The target is a PadR-type transcription regulator protein from Gemmatimonadota, possibly represented here by a single domain. Its binding site spans a helical face with aromatic and acidic side chains, together with neighboring loops and strands.

Target sequence: MTPSKSDVLLGTLDLIVLKLLECGPNHGWGLAEQLEVVTDGVFAVNQGSLYPALQRLKQKGYIRAKWGVTENGRRARYYQLTEGGGGYLKEQLAKWATTSGAVNRVINLKPARAEGS

The starting design is a 91-residue helical minibinder: QSYTYAELLDIQERRAAEMTDEQVAAKAREMGESGDPAELVRQKRSLYEDPAHIVLHRLARSGDRAGMEALLDDPEWRSGELEALAQRAAQ

Predicted complex (target, then binder):
């Protein structure tokens, strides 16, 4: 666990993972594939953070691991959103909407600033 | 939502089919996995040949959330039933 001022990026990954799992259960490898495609590669640089994110979300009770039998008659470990995870996701989506709206309002200011000189 | 669960599963299957063995091995290592590259590749490709995955995908297409939950709660279902479902899904 590495709490820091840059945890916004980690919090964003957690939000996205929970959102993907809201769609349905998946194993870690599949989530990595979905993440890369859905984000058009933006989160490819964060794929090494995916398994730590899954472990963190599991430890918080927001997802649960369901055992499958792995290779040679065994299944990959599948992750599934818990009811508590669904509630947390809803709360975080609302917070994201508020935050991203505020950021977009600033970014969309039309510059009549010194830079235009 | 721009993707259904079934569409997301289609995406990961299509992507896996498009990757070379070298790309699969490199991605597995980037994600923190280690071991023989050929074994890593075999493991990752086998995920999409697993009867459990095939049945899960079929249930997703039909919107059967209760079936998906039952599968995940008891992945040790008798192999005959799981194999039969996977064979029908593959046809």
């Amino acid at each position: 666990m590495t709490p820091s001022k840059s945890d916004v990026l980690l919090g964003t990954l957690d939000l996205i993972v929970l959102k993907l799992l809201e769609c349905g259960p998946n194993h870690g490898w599949g989530l990595a594939e979905q993440l890369e495609v859905v984000t058009d590669g933006v989160f490819a640089v964060n794929q090494g953070s995916l398994y730590p994110a899954l472990q963190r979300l599991k430890q918080k009770g927001y997802i649960r691991a369901k055992w499958g039998v792995t290779e040679n008659g065994r299944r990959a470990r599948y992750y599934q959103l818990t009811e508590g995870g669904g509630g947390y996701l809803k709360e975080q989506l609302a917070k994201w909407a508020t935050t991203s709206g505020a950021v977009n309002r600033v970014i969309n200011l039309k510059p009549a600033r010194a830079e235009g000189s | 939502q721009s993707y259904t669960y079934a569409e997301l599963l289609d995406i990961q299957e299509r992507r896996a089919a498009e990757m070379t063995d070298e790309q699969v091995a490199a991605k597995a290592r980037e994600m923190g996995e280690s071991g023989d590259p050929a074994e890593l590749v075999r493991q990752k490709r086998s995920l999409y040949e697993d009867p459990a995955h095939i049945v899960l995908h079929r249930l997703a297409r039909s919107g059967d959330r209760a079936g998906m939950e039952a599968l995940l709660d008891d992945p040790e279902w008798r192999s005959g039933e799981l194999e039969a479902l996977a064979q029908r899904a593959a046809q």

All structures here are modeled, and every verdict on binding is a prediction drawn from them rather than a measurement.

## Round 1: M31R and K44Q

The starting design is the current lead. M31R replaces a helix 2 methionine touching target Trp29, Ala32, Gln47 and Tyr51, and K44Q replaces a helix 3 lysine lying against target Trp29.

Predicted affinity falls sharply, and the pair is dropped. Arg31 forms salt bridges with target Glu33 and Glu36, while Gln44 still meets Trp29. Binder Arg15 and Val24 lose some packing, but this round cannot assign blame to either change.

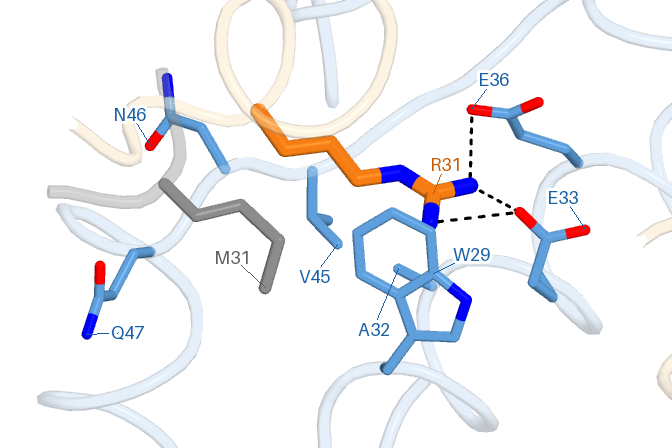
M31R, with the old side chain gray, the new one orange, and target residues including Trp29, Glu33 and Glu36 blue. In every panel, a dashed line is a polar contact in that particular model; the text goes by what most predictions agree on, which may be fewer bonds.

## Round 2: G80M

Binder Gly80, in helix 6, has no lasting contact with the target. With G80M, predicted affinity is essentially unchanged. Methionine finds no partner either, and glycine stays.

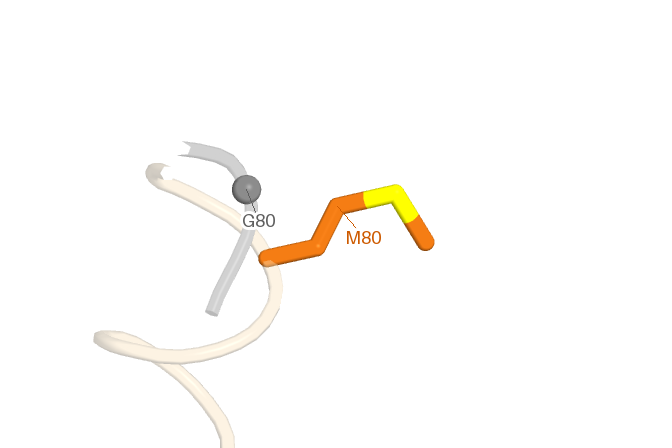
G80M, with no target residue near enough to draw.

## Round 3: V24K and R42A

V24K alters a helix 2 valine resting on target Trp29, and R42A shortens a helix 3 arginine with no regular target partner.

The variant is expected to be a much weaker binder and is set aside. It cannot be placed reliably on the target, so its contacts are unknown. Lost hydrophobic packing or a disturbed binder fold could be responsible.

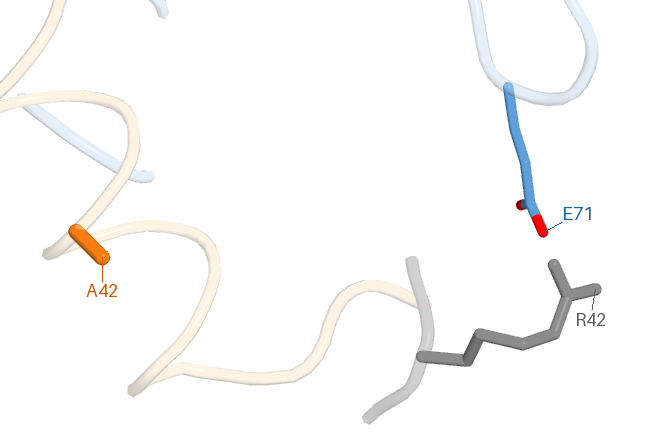
R42A near target Glu71, with the variant superimposed on the earlier design's pose.

## Round 4: L47W and A52Y

L47W enlarges a helix 3 leucine touching target His27, Trp29 and Ala76. A52Y enlarges a helix 4 alanine that has no persistent contact.

The pair underperforms in silico and is discarded. Trp47 hydrogen-bonds to target His27 and reaches Tyr78 but leaves Trp29, while binder Tyr52 meets target Gly68 and Tyr78. The new contacts may not repay the packing disturbed by the larger rings.

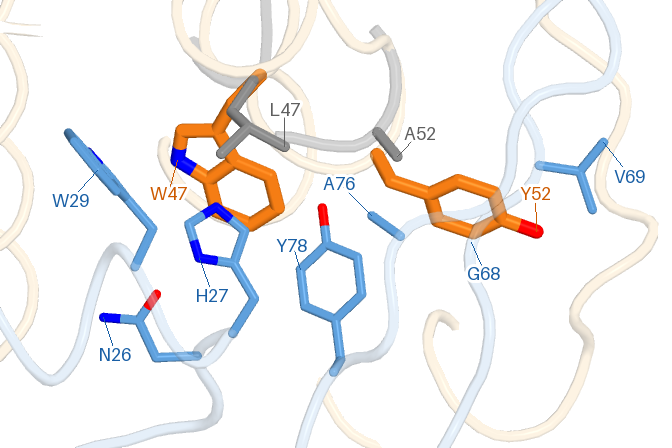
L47W and A52Y among target His27, Trp29, Gly68, Ala76 and Tyr78.

## Round 5: R15Y and Q43L

R15Y replaces a helix 1 arginine that touches target Val37 and forms salt bridges with Glu33 and Glu36. Q43L alters a helix 3 glutamine with no consistent contact.

This is a far poorer predicted binder, and neither change is kept. Its placement on the target is uncertain. Losing the charge pairing is a plausible cause, though Q43L may contribute.

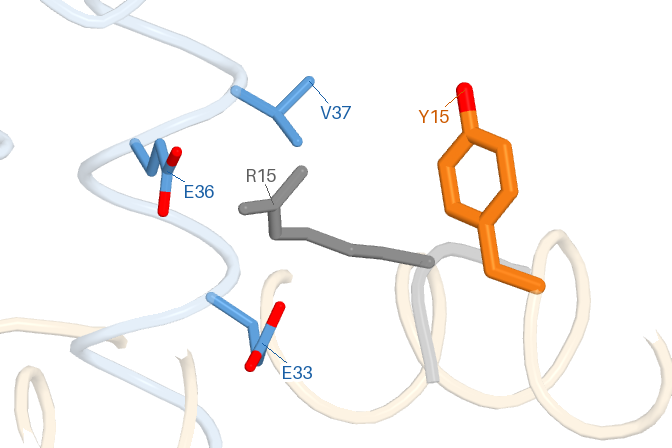
R15Y beside target Glu33, Glu36 and Val37, with the variant overlaid on the earlier pose.

## Round 6: L72K

Binder Leu72, in helix 5, sits against target Pro25, Lys66, Tyr78 and Gln80. L72K leaves predicted affinity about level and is not adopted.

That packing gives way to a backbone hydrogen bond with target Lys66. New contacts elsewhere, including binder Trp77 against target Pro25, may compensate.

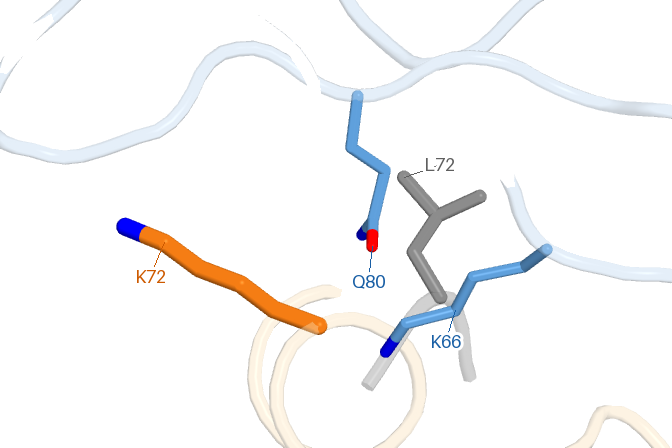
L72K near target Lys66 and Gln80, with the old binder overlaid on the new pose.

## Round 7: M31R

M31R now comes alone, replacing the methionine that touches target Trp29, Ala32, Gln47 and Tyr51. Predicted affinity rises, and this variant becomes the current lead.

Arg31 retains contact with target Trp29 and Ala32, adds salt bridges to Glu33 and Glu36, and makes a backbone-to-backbone hydrogen bond with Gln47. Arginine probably suits this spot because its hydrocarbon stem covers the ring while its charged tip reaches the acids. Round 1 differs only by K44Q, which implicates that change in the earlier loss.

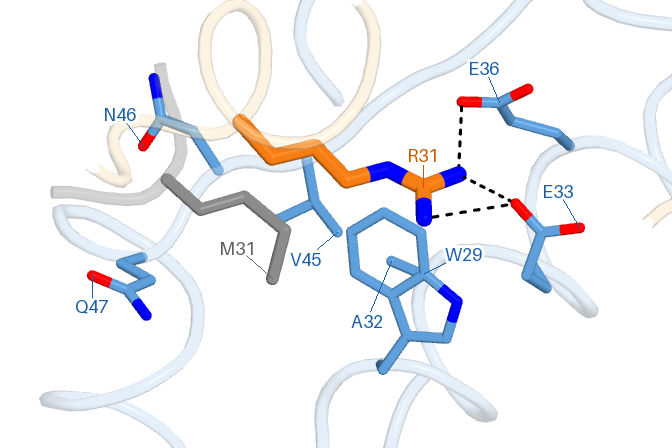
M31R with target Trp29, Ala32, Glu33, Glu36 and Gln47.

## Round 8: Q43R and Y48G

Both changes lie in helix 3. In the current lead, Gln43 hydrogen-bonds to target Arg74, and Tyr48 only grazes target Trp29 and Glu33.

The variant underperforms badly in silico and is dropped. Neither new residue holds a target contact. Arg43 may be repelled by target Arg74, and glycine may destabilize the helix, but the effects cannot be separated.

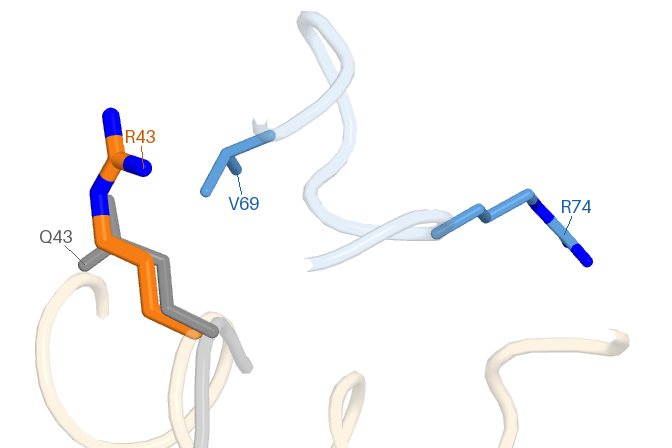
Q43R near target Val69 and Arg74.

## Round 9: G80M

G80M returns on the Arg31 background, where Gly80 still has no stable target contact. The variant performs about equally in silico, so the current lead stands. Met80 remains unengaged, suggesting that this position matters little to the interface.

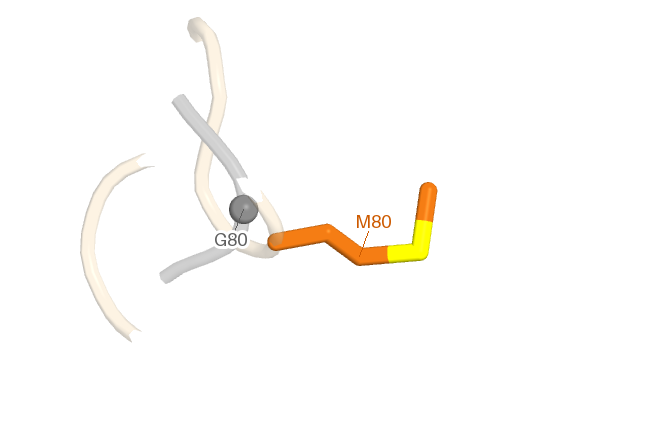
G80M, with the old binder superimposed on the new pose and no target residue within drawing range.

## Round 10: W77Y and R78Y

These changes share a binder loop, where Trp77 brushes target Trp67 and Arg78 has no settled partner. Predicted affinity hardly moves, and neither is retained. Tyr77 makes no lasting contact and Tyr78 only skims target Lys66, so little seems gained or lost.

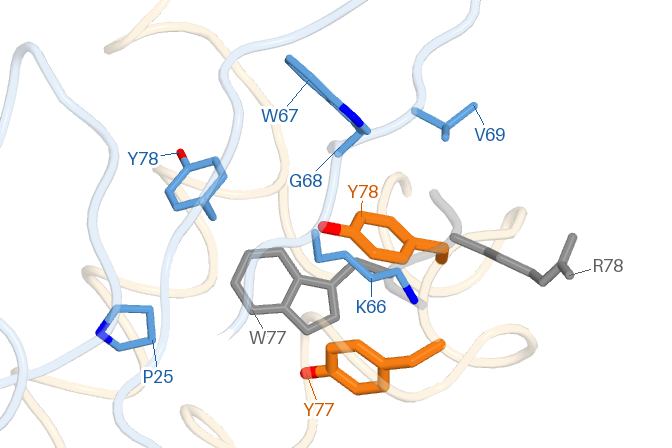
W77Y and R78Y near target Pro25, Lys66, Trp67 and Tyr78.

## Round 11: H53W and L59I

In helix 4, H53W replaces a histidine in light contact with target Tyr78, and L59I replaces a leucine that does not engage the target.

The result is a better predicted binder, and both changes join Arg31 in the current lead. Trp53 has a backbone hydrogen bond with target Tyr78, while Ile59 stays unengaged. This points toward position 53, although Ile59 could help through internal packing, and neither is tested alone.

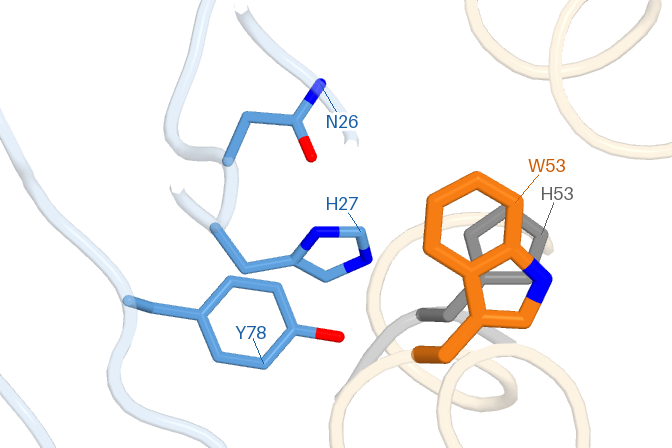
H53W beside target Asn26, His27 and Tyr78.

## Round 12: R31Q

R31Q removes the charge from the binder arginine that lies against target Trp29 and Ala32 and pairs with Glu33 and Glu36.

A weaker binder is expected, so arginine stays. Gln31 keeps only the Trp29 contact. Both neutral residues seen here, methionine and glutamine, trail arginine, supporting a role for its salt bridges.

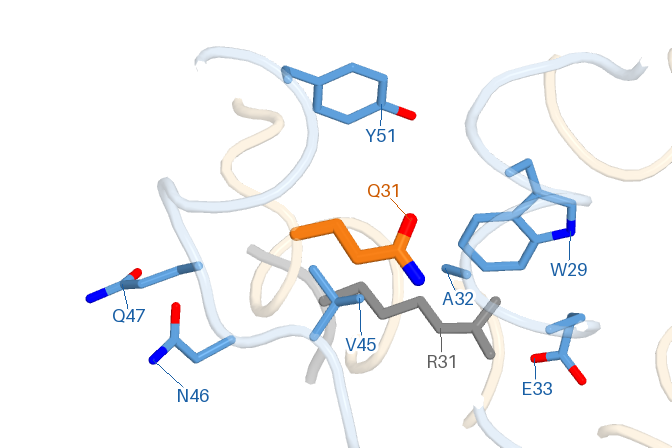
R31Q with target Trp29, Ala32, Glu33 and Tyr51.

## Round 13: E30A

Binder Glu30, in helix 2, makes only glancing contact with target Asn46. E30A makes no appreciable difference to predicted affinity and is not carried forward. Alanine grazes the same residue, so the carboxylate appears dispensable.

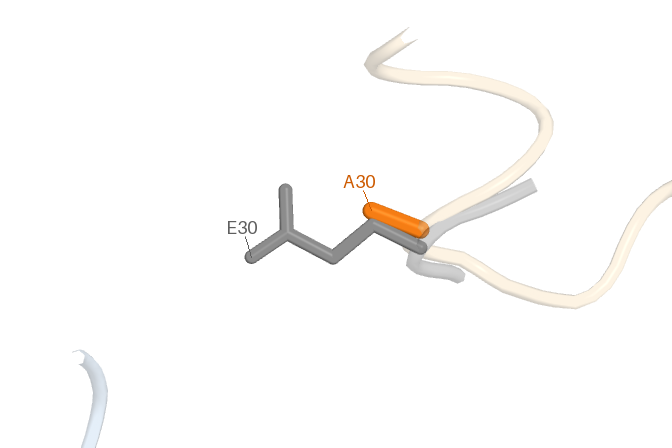
E30A, with no target residue close enough to appear.

## Round 14: K44Q and L47E

In helix 3, K44Q replaces the lysine against target Trp29, and L47E replaces the leucine against target His27 and Trp29.

Predicted affinity falls steeply, and both are rejected. Gln44 still reaches Trp29, but Glu47 scarcely meets either ring. A carboxylate is probably ill suited to this aromatic patch, although K44Q, already implicated, could explain much of the loss.

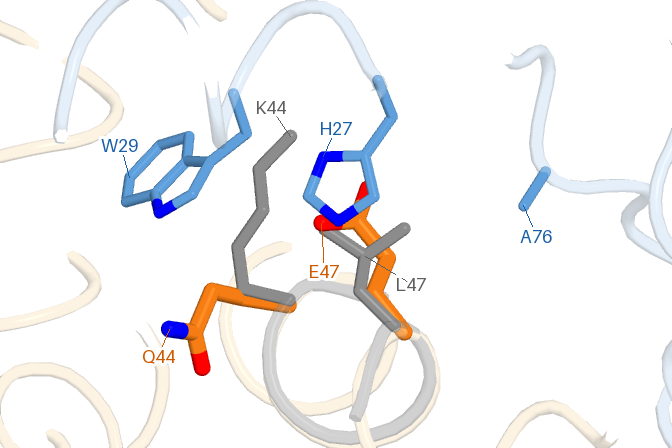
K44Q and L47E near target His27, Trp29 and Ala76.

## Round 15: Y5M

Binder Tyr5, in helix 1, lies along target Cys23, Gly24 and Pro25 and hydrogen-bonds to the Pro25 backbone. Y5M yields a much poorer predicted binder, so tyrosine remains.

Met5 still touches Cys23 and Gly24 but loses Pro25 entirely. The likely reason is that methionine offers neither a flat ring to set against proline nor a hydroxyl for its carbonyl.

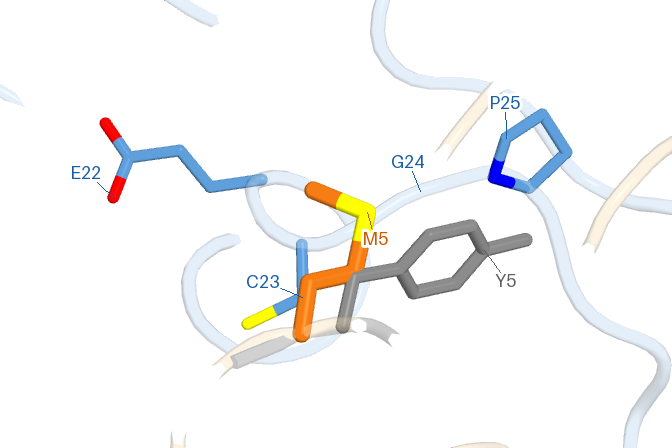
Y5M beside target Glu22, Cys23, Gly24 and Pro25.

## Round 16: K27Y

Binder Lys27, in helix 2, touches target Trp29 and forms salt bridges with Glu33 and Glu36. K27Y underperforms in silico and is not kept.

Tyr27 contacts the same residues and hydrogen-bonds to Glu36, but carries no charge. Binder Arg31 also loses its bridge to target Glu33. Added packing apparently cannot replace charge pairing here.

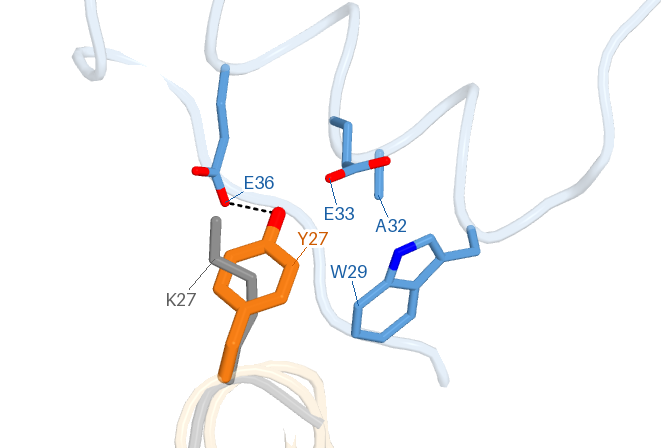
K27Y with target Trp29, Ala32, Glu33 and Glu36.

## Round 17: L47F and L56D

L47F alters the leucine on target His27 and Trp29, while L56D alters a helix 4 leucine on target Pro25 and Tyr78.

The variant is expected to be a far weaker binder and is discarded. Phe47 keeps both ring contacts and adds target Ala76. Asp56 loses target Tyr78, and binder Leu71 and Leu72 lose backbone hydrogen bonds with target Lys66. Placing a charge in a hydrophobic patch is the likelier culprit, though it is not isolated.

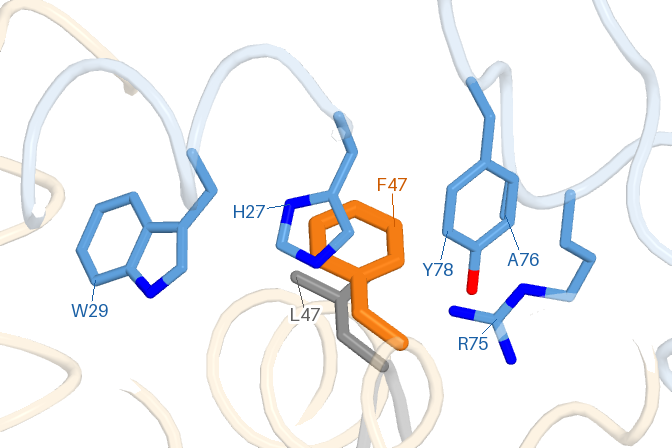
L47F among target His27, Trp29, Ala76 and Tyr78.

## Round 18: L47M

L47M alone replaces the leucine touching target His27 and Trp29. Predicted affinity falls, and leucine is retained.

Met47 touches the same residues, so the contacts do not explain the result. Leucine's compact, branched shape may simply fit best, which would agree with the losses in variants carrying tryptophan, glutamate or phenylalanine here.

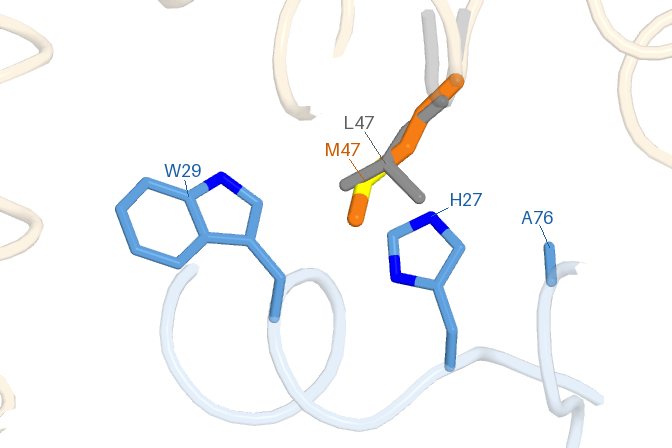
L47M beside target His27, Trp29 and Ala76.

## What this target wants

The best design overall comes from round 11 and carries M31R, H53W and L59I. It is a far better predicted binder than the start, with a confidently modeled interface.

Final sequence: QSYTYAELLDIQERRAAEMTDEQVAAKARERGESGDPAELVRQKRSLYEDPAWIVLHRIARSGDRAGMEALLDDPEWRSGELEALAQRAAQ

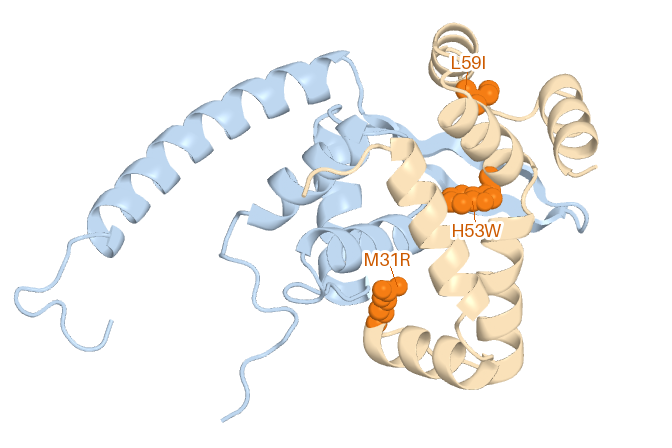
The final complex, with the target pale blue, the binder pale orange, and side chains that differ from the start as orange spheres.

The predictions favor long, positive side chains facing target Glu33 and Glu36. The evidence is direct for binder Lys27 and Arg31 and suggestive for Arg15. Around target Trp29, they also favor lysine over glutamine at binder position 44, and leucine at 47.

At target Pro25, the preferred partner is binder Tyr5, with its ring and hydrogen bond. Near target Tyr78, the models support keeping binder Leu56 hydrophobic and taking Trp53 together with Ile59.

The predictions argue against neutralizing the binder's salt bridges or trading Tyr5 or Leu47 for methionine. Paired changes suggest, less firmly, avoiding acids at 47 and 56, lysine at 24, arginine at 43 and glycine at 48. The changes tried at binder positions 30, 72, 77, 78 and 80 leave predicted binding much as it is.